The target is nucleoside diphosphate kinase.

Target sequence: MEKTFLMVKPDGVQRNLIGEIVSRFEKKGFQLAGAKLMSIPTELAEQHYGEHKERPFFGELVEFITSGPVFAMVWQGENVISTARLMMGATNPKDALPGTIRGDFGVTVGKNIIHGSDSPESAVREIGLFFKETELVEYTKLVNEWIY

Starting binder sequence: SKLINEFYDFLLEKSIEFLREQAKKGNKYVSAEALSENFFDQTSRFQEENDYYDENEIEIIIDIMFYIFMKFKKEHGAYDAKLLAEFLQDIYNR

Folding the sequences together gives this model.
């Protein structure tokens, strides 16, 4: 079963959007495999953004993601990586459709609220960075059999 | 990609230009709405002019620019156009 890494960023946490975001992915039918509120240590932030280590904005990027708590999550389901990114909406609010997280909750300042893995390779990498194997839970959802 | 640095520099330059134009017009302060509108207009412009649609890179730069604006507002209480332009200029010159 495909898994993705999703993270409510410091701005999304401060805006009290965790519950709304979790609700959307549950209602879509994805299975939560792990979740935690955390302060990202600087070393972890540097590993996460390591491909940008030599860029002029690296310092600000690390400062941003460590500026407040994040809500890290692992979701699983069919095509979860691509579907989660559609549900997040475009990063430019001019392109973010109503019904997406960014389209519904994006404000005048360019706050993106949520991060999601962009590929299976990124998902494996990001899950491994943020979660220990013991923090992930395997279980069977029975809701479809119970409903109809 | 090579364009992510150019995008960052472009948005810094266009934000500075906008803020200096506001100060020249006599607008001492800029609203979060006006600052955001310019920022996203310039984002769309760069995307169209450069065929730049890497959503991950765009997300990163938007997060950084928002964080820079938030740091300024936390320190100064409001978006003073002249002071914010100077703040961004110092970042740009690093």
């Amino acid at each position: 079963m495909e898994k993705t890494f999703l993270m409510v960023k410091p701005d999304g946490v401060q805006r009290n959007l965790i519950g709304e975001i979790v609700s959307r992915f549950e209602k879509k039918g994805f299975q939560l495999a792990g979740a935690k509120l955390m302060s990202i240590p600087t070393e972890l932030a540097e590993q996460h953004y390591g491909e940008h280590k030599e860029r002029p904005f690296f310092g600000e990027l690390v400062e941003f993601i460590t500026s407040g708590p994040v809500f890290a999550m692992v979701w699983q389901g069919e095509n979860v990586i691509s579907t989660a990114r559609l549900m997040m909406g475009a990063t430019n609010p001019k392109d973010a459709l109503p019904g997406t997280i960014r389209g519904d909750f994006g404000v005048t300042v360019g706050k993106n609220i949520i991060h999601g893995s962009d590929s299976p390779e990124s998902a494996v990498r990001e899950i491994g960075l943020f979660f220990k194997e013991t923090e992930l839970v395997e279980y069977t959802k029975l809701v479809n059999e119970w409903i109809y | 990609s090579k364009l992510i640095n150019e995008f960052y520099d472009f948005l810094l330059e266009k934000s500075i230009e906008f803020l200096r134009e506001q100060a020249k017009k006599g607008n001492k302060y800029v609203s979060a709405e006006a600052l955001s509108e310019n920022f996203f207009d310039q984002t769309s412009r760069f995307q169209e002019e450069n065929d730049y649609y890497d959503e991950n890179e765009i997300e990163i730069i938007i997060d950084i620019m928002f964080y820079i604006f938030m740091k300024f507002k936390k320190e100064h209480g409001a978006y003073d156009a002249k002071l914010l332009a100077e703040f961004l200029q110092d970042i740009y010159n690093r």

All structures and binding effects here are computational predictions, not experimental measurements.

## Round 1

Does E37D + F40I give the binder better affinity than the starting design, the first baseline?

Result: No, predicted affinity is poorer. Binder Phe40 rests against target Asn92, Pro93 and Gly110, whereas Ile40 reaches target Asn92 and Val109. Binder Asp37 gains a salt bridge to target Lys94, but binder Asp41 loses its own. A flat ring may fit these loops better than a branched chain, though the edits' effects cannot be separated.

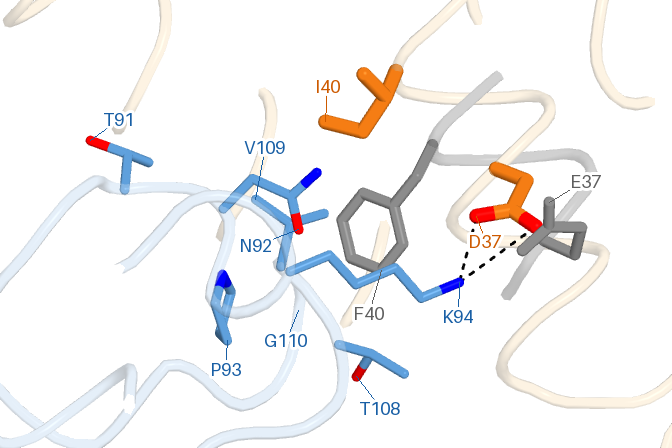
E37D + F40I near target Asn92, Pro93 and Lys94, with old side chains gray, new ones orange and target residues blue. In every panel, a dashed line is a polar contact in that particular model; the description keeps to bonds found in a majority of the models.

## Round 2

Suppose the binder receives F40Y + R94L. What happens to binding?

Result: It is predicted to weaken greatly. Binder Tyr40 hydrogen-bonds to target Asp95 but leaves target Pro93 and Gly110. Replacing binder Arg94 with leucine also removes a salt bridge to target Glu60. Either loss could contribute.

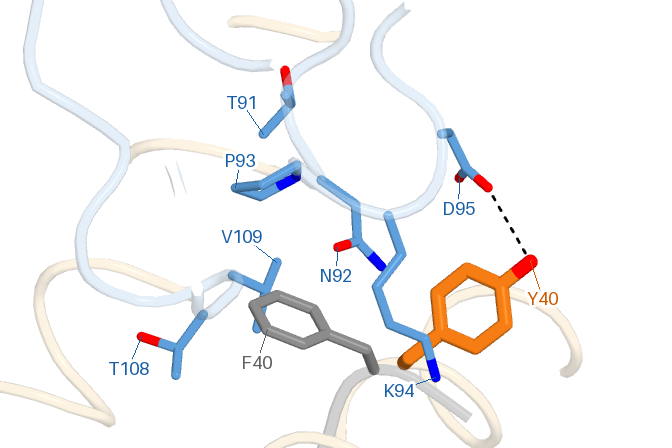
F40Y beside target Asn92, Pro93 and Asp95.

## Round 3

Will the target be bound less tightly after N5D + Y67F?

Result: No, about equally tightly in the prediction, so the baseline stays. Binder position 5 trades a hydrogen bond to target Arg55 for a salt bridge. Binder Phe67 touches target Glu63, Phe64 and Ser67 just as tyrosine does, suggesting that the hydroxyl is dispensable.

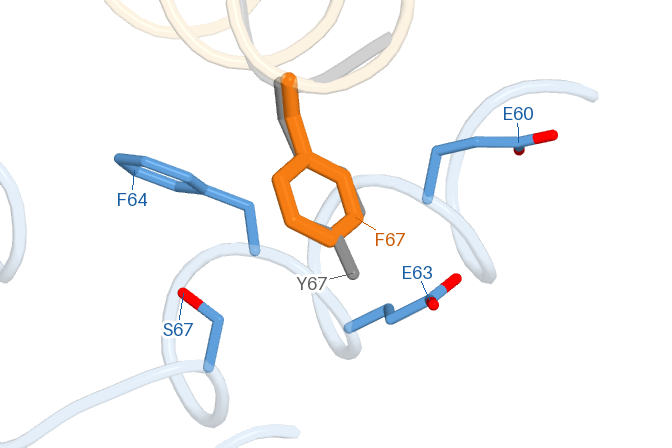
Y67F beside target Glu63, Phe64 and Ser67.

## Round 4

How does F40Q affect recognition of the target?

Result: Predicted recognition suffers. Binder Gln40 hydrogen-bonds to target Asn92 but gives up the ring's packing against target Asn92, Pro93 and Gly110. This lone edit suggests that a polar link cannot replace that broad nonpolar contact.

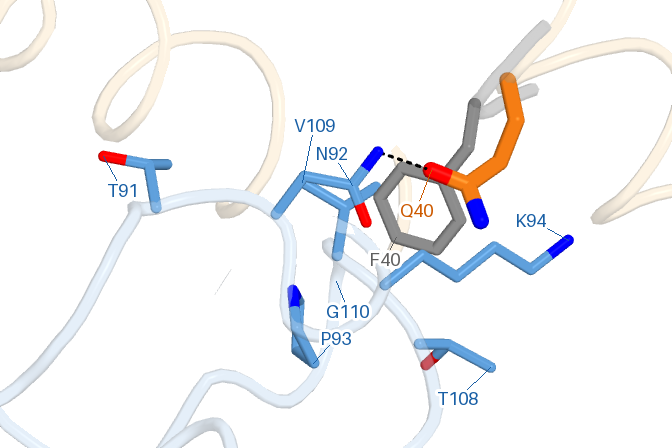
F40Q near target Asn92, Pro93 and Gly110.

## Round 5

Would ordering E55D + I64D give a better binder?

Result: No, a far worse one is predicted. In the baseline, binder Glu55 hydrogen-bonds to target Thr91, and binder Ile64 sits against target Phe57, Glu60 and Leu61. The variant has no reliable bound structure to inspect. Burying a negative charge beside hydrophobic and acidic residues is a plausible cost, but shortening binder residue 55 may also matter.

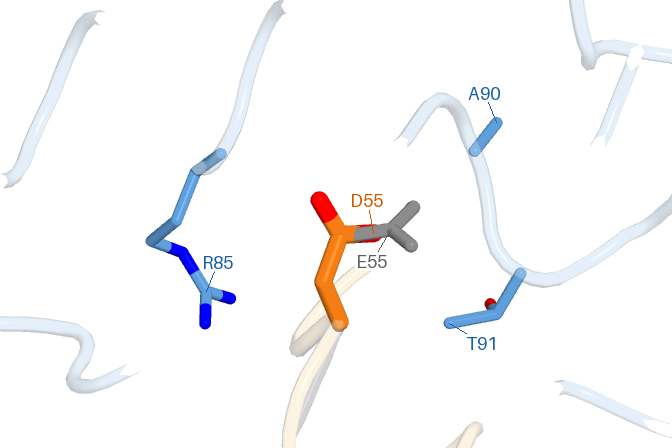
E55D laid onto the baseline pose, near target Arg85 and Thr91.

## Round 6

Is Q47L a favorable edit for binding?

Result: It is predicted to be neutral and is not kept. In the binder's second helix, Leu47 replaces glutamine's hydrogen bond to target Asn92 with simple packing. That bond appears nonessential, although polar contacts elsewhere also rearrange.

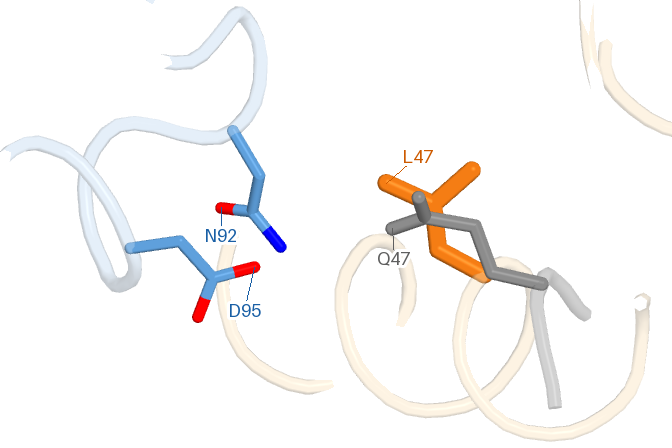
Q47L beside target Asn92 and Asp95.

## Round 7

Does D41E give better affinity than the baseline has?

Result: No, computed affinity is about equal, and the baseline stands. Binder Asp41 forms a salt bridge with target Lys94, which the longer glutamate only grazes. The bridge therefore seems to contribute little.

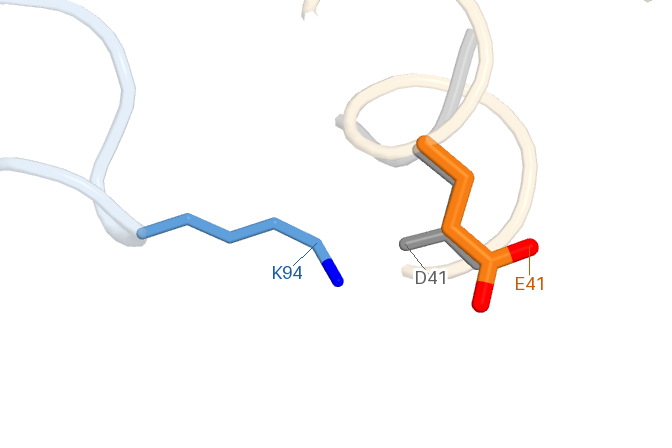
D41E beside target Lys94.

## Round 8

Suppose D63L + I68Y is introduced. How does binding respond?

Result: It is expected to weaken. Binder Asp63 makes a salt bridge to target Lys9 and a hydrogen bond to target Asn112; leucine touches both but can form neither bond. Binder Tyr68, like isoleucine, lies against target Glu60. The lost polar pairing is the likelier cause, though it is not tested alone.

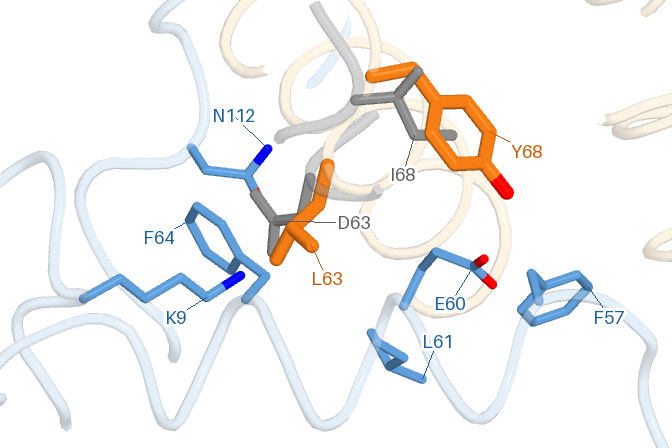
D63L + I68Y near target Lys9, Glu60, Phe64 and Asn112.

## Round 9

Will the target be held less tightly after D9Y + S44D?

Result: No, more tightly in the prediction, and both edits enter the baseline. In the binder's first helix, Asp9 has no lasting target contact, while Tyr9 leans on target Pro56. Binder Asp44 keeps serine's hydrogen bond to target Asn92. Aromatic rings pack well on proline, and carboxylates are good hydrogen-bond acceptors, so either edit could help.

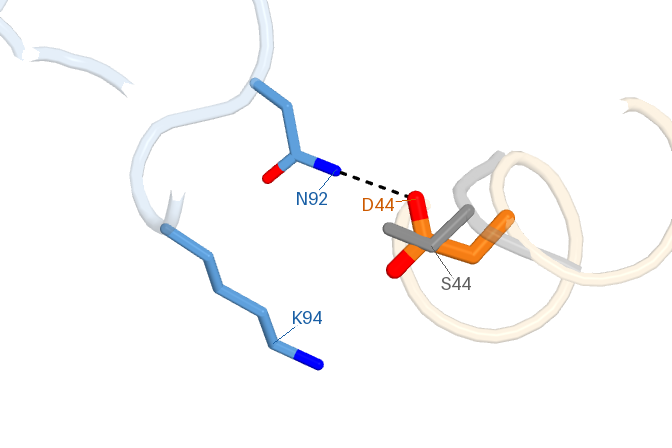
S44D beside target Asn92 and Lys94.

## Round 10

What does I58Y + Y67V do to recognition?

Result: Modelled recognition suffers badly. Binder Tyr58 gains packing with target Thr91 and Asn92, plus a hydrogen bond to the latter. Binder Val67 touches target Glu60, Glu63 and Phe64 but misses target Ser67. Valine may cover this helix less fully than a ring, but the contacts do not clearly explain so large a drop.

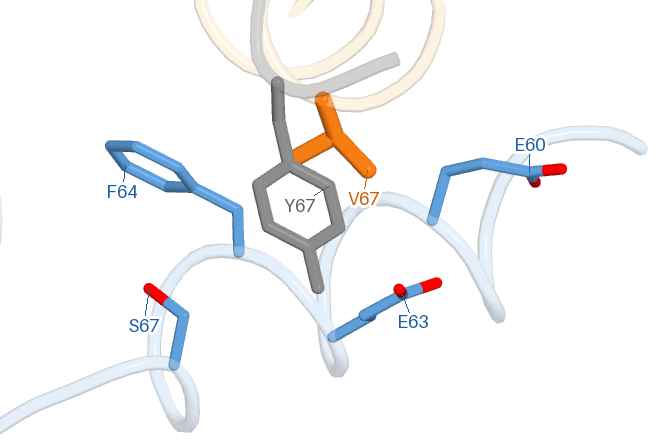
Y67V near target Glu60, Glu63, Phe64 and Ser67.

## Round 11

Would Y8S + R94D be a better binder to order?

Result: No, it is predicted to be far worse, with no dependable placement on the target. The edits remove binder Tyr8's ring from target Pro56 and Phe57, and reverse the charge that pairs with target Glu60. Lost packing and repulsion are both plausible causes.

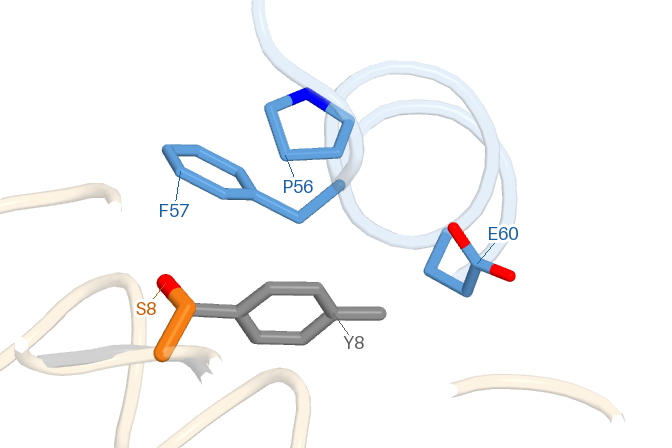
Y8S laid onto the baseline pose, near target Pro56, Phe57 and Glu60.

## Round 12

Is D63R + F66A favorable for binding?

Result: No, it is predicted to be strongly unfavorable. The bound arrangement is uncertain, so any explanation rests on the baseline. Binder Arg63 would bring positive charge toward target Lys9, while binder Ala66 lacks the ring that covers target Val109 and Gly110.

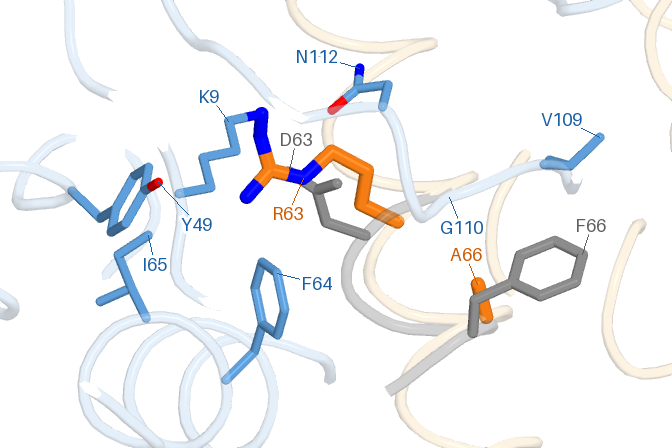
D63R + F66A with target Lys9, Phe64, Val109 and Gly110.

## Round 13

Does I64V improve on the baseline's affinity?

Result: Yes, predicted affinity is better, and the edit joins the baseline. In the binder's third helix, Val64 touches target Phe57 and Leu61, as isoleucine does. No new contact explains the gain; the smaller hydrophobic side chain may simply fit more comfortably.

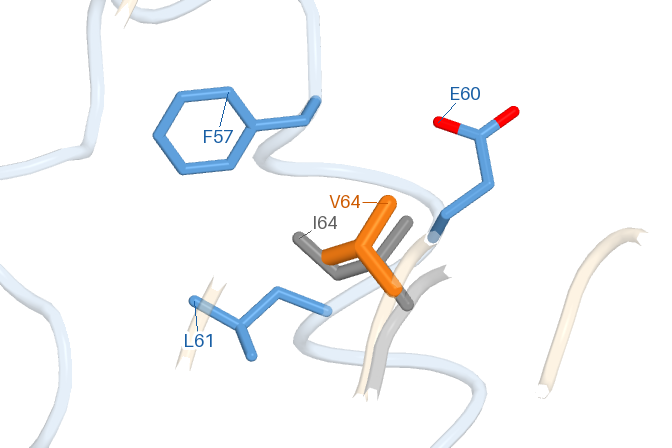
I64V beside target Phe57, Glu60 and Leu61.

## Round 14

Suppose the binder takes I4E + Y8E. What happens to binding?

Result: It is predicted to weaken sharply. Both new glutamates form salt bridges with target Arg55, but the binder shifts. Its residue 4 leaves target Phe57 and sits near the like-charged target Glu51, while its residue 8 leaves target Pro56. Charge pairing apparently cannot make up for the hydrophobic packing here.

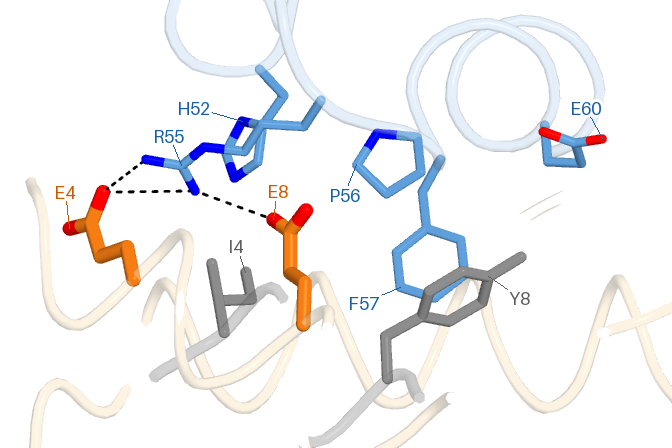
I4E + Y8E near target Arg55, Pro56 and Phe57.

## Round 15

Will the target be bound less tightly after F40E?

Result: Yes, less tightly in the prediction. Binder Glu40 contacts target Asn92, Pro93 and Lys94 but loses target Gly110. Farther away, binder Asn56 loses its hydrogen bonds. As with glutamine, a polar chain seems a poor substitute for the phenyl ring.

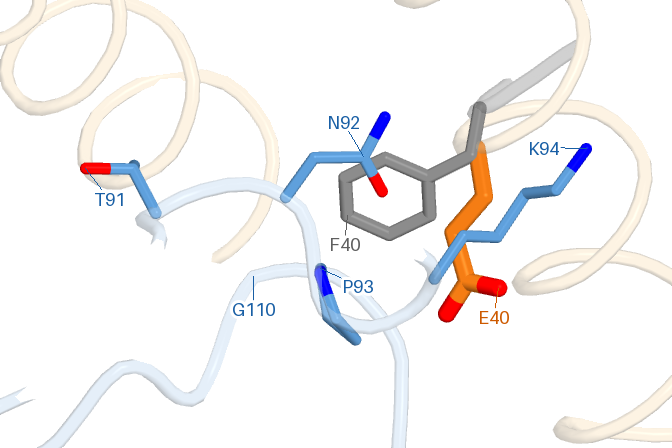
F40E near target Asn92, Pro93, Lys94 and Gly110.

## Round 16

How does N56Y affect recognition of the target?

Result: Predicted recognition looks essentially the same, and the edit is not kept. Binder Asn56 hydrogen-bonds to target Arg85 and Asp118, whereas tyrosine lies against target His115 and Asp118. Binder Glu59 picks up a salt bridge to target Arg85, so gains and losses may cancel.

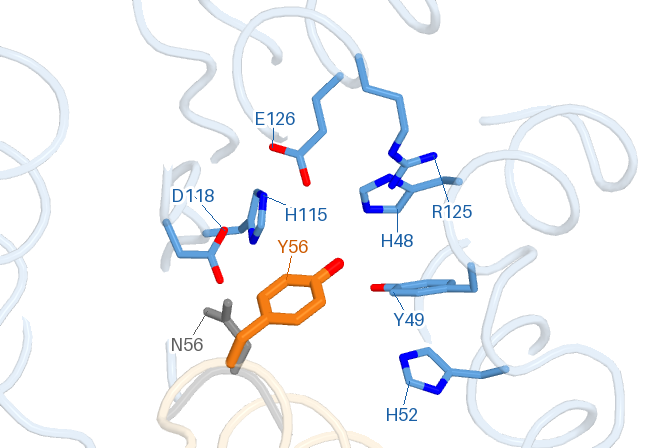
N56Y near target His115 and Asp118.

## What the target wants

The best design in the series carries D9Y + S44D + I64V and is predicted to bind far better than the start.

Final binder sequence: SKLINEFYYFLLEKSIEFLREQAKKGNKYVSAEALSENFFDQTDRFQEENDYYDENEIEIIIDVMFYIFMKFKKEHGAYDAKLLAEFLQDIYNR

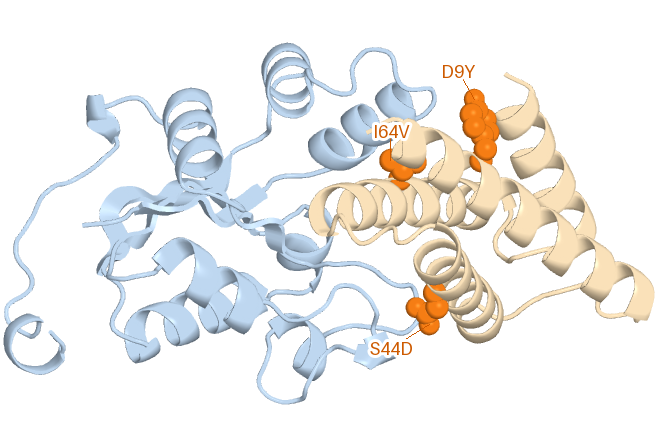
The final complex, with the target pale blue, the binder pale orange and side chains that differ from the start as orange spheres.

The predictions favor hydrophobic cover for target Pro56, Phe57 and Leu61, supplied by binder Ile4, Tyr8, Tyr9 and Val64 alongside the unedited Ile60 and Ile61. Valine is preferred to isoleucine at binder position 64, while Tyr9 is supported only together with Asp44. Against target Asn92, Pro93 and Gly110, they favor phenylalanine at binder position 40.

Paired edits suggest, less firmly, keeping rings at binder positions 66 and 67, an acid at binder position 63 facing target Lys9, and a positive charge at binder position 94 facing target Glu60. Binder positions 5, 41, 47 and 56 appear to tolerate the replacements tried.

The predictions argue against placing acids on the hydrophobic patch, shrinking interface rings, or trading close nonpolar packing for an extra hydrogen bond or salt bridge.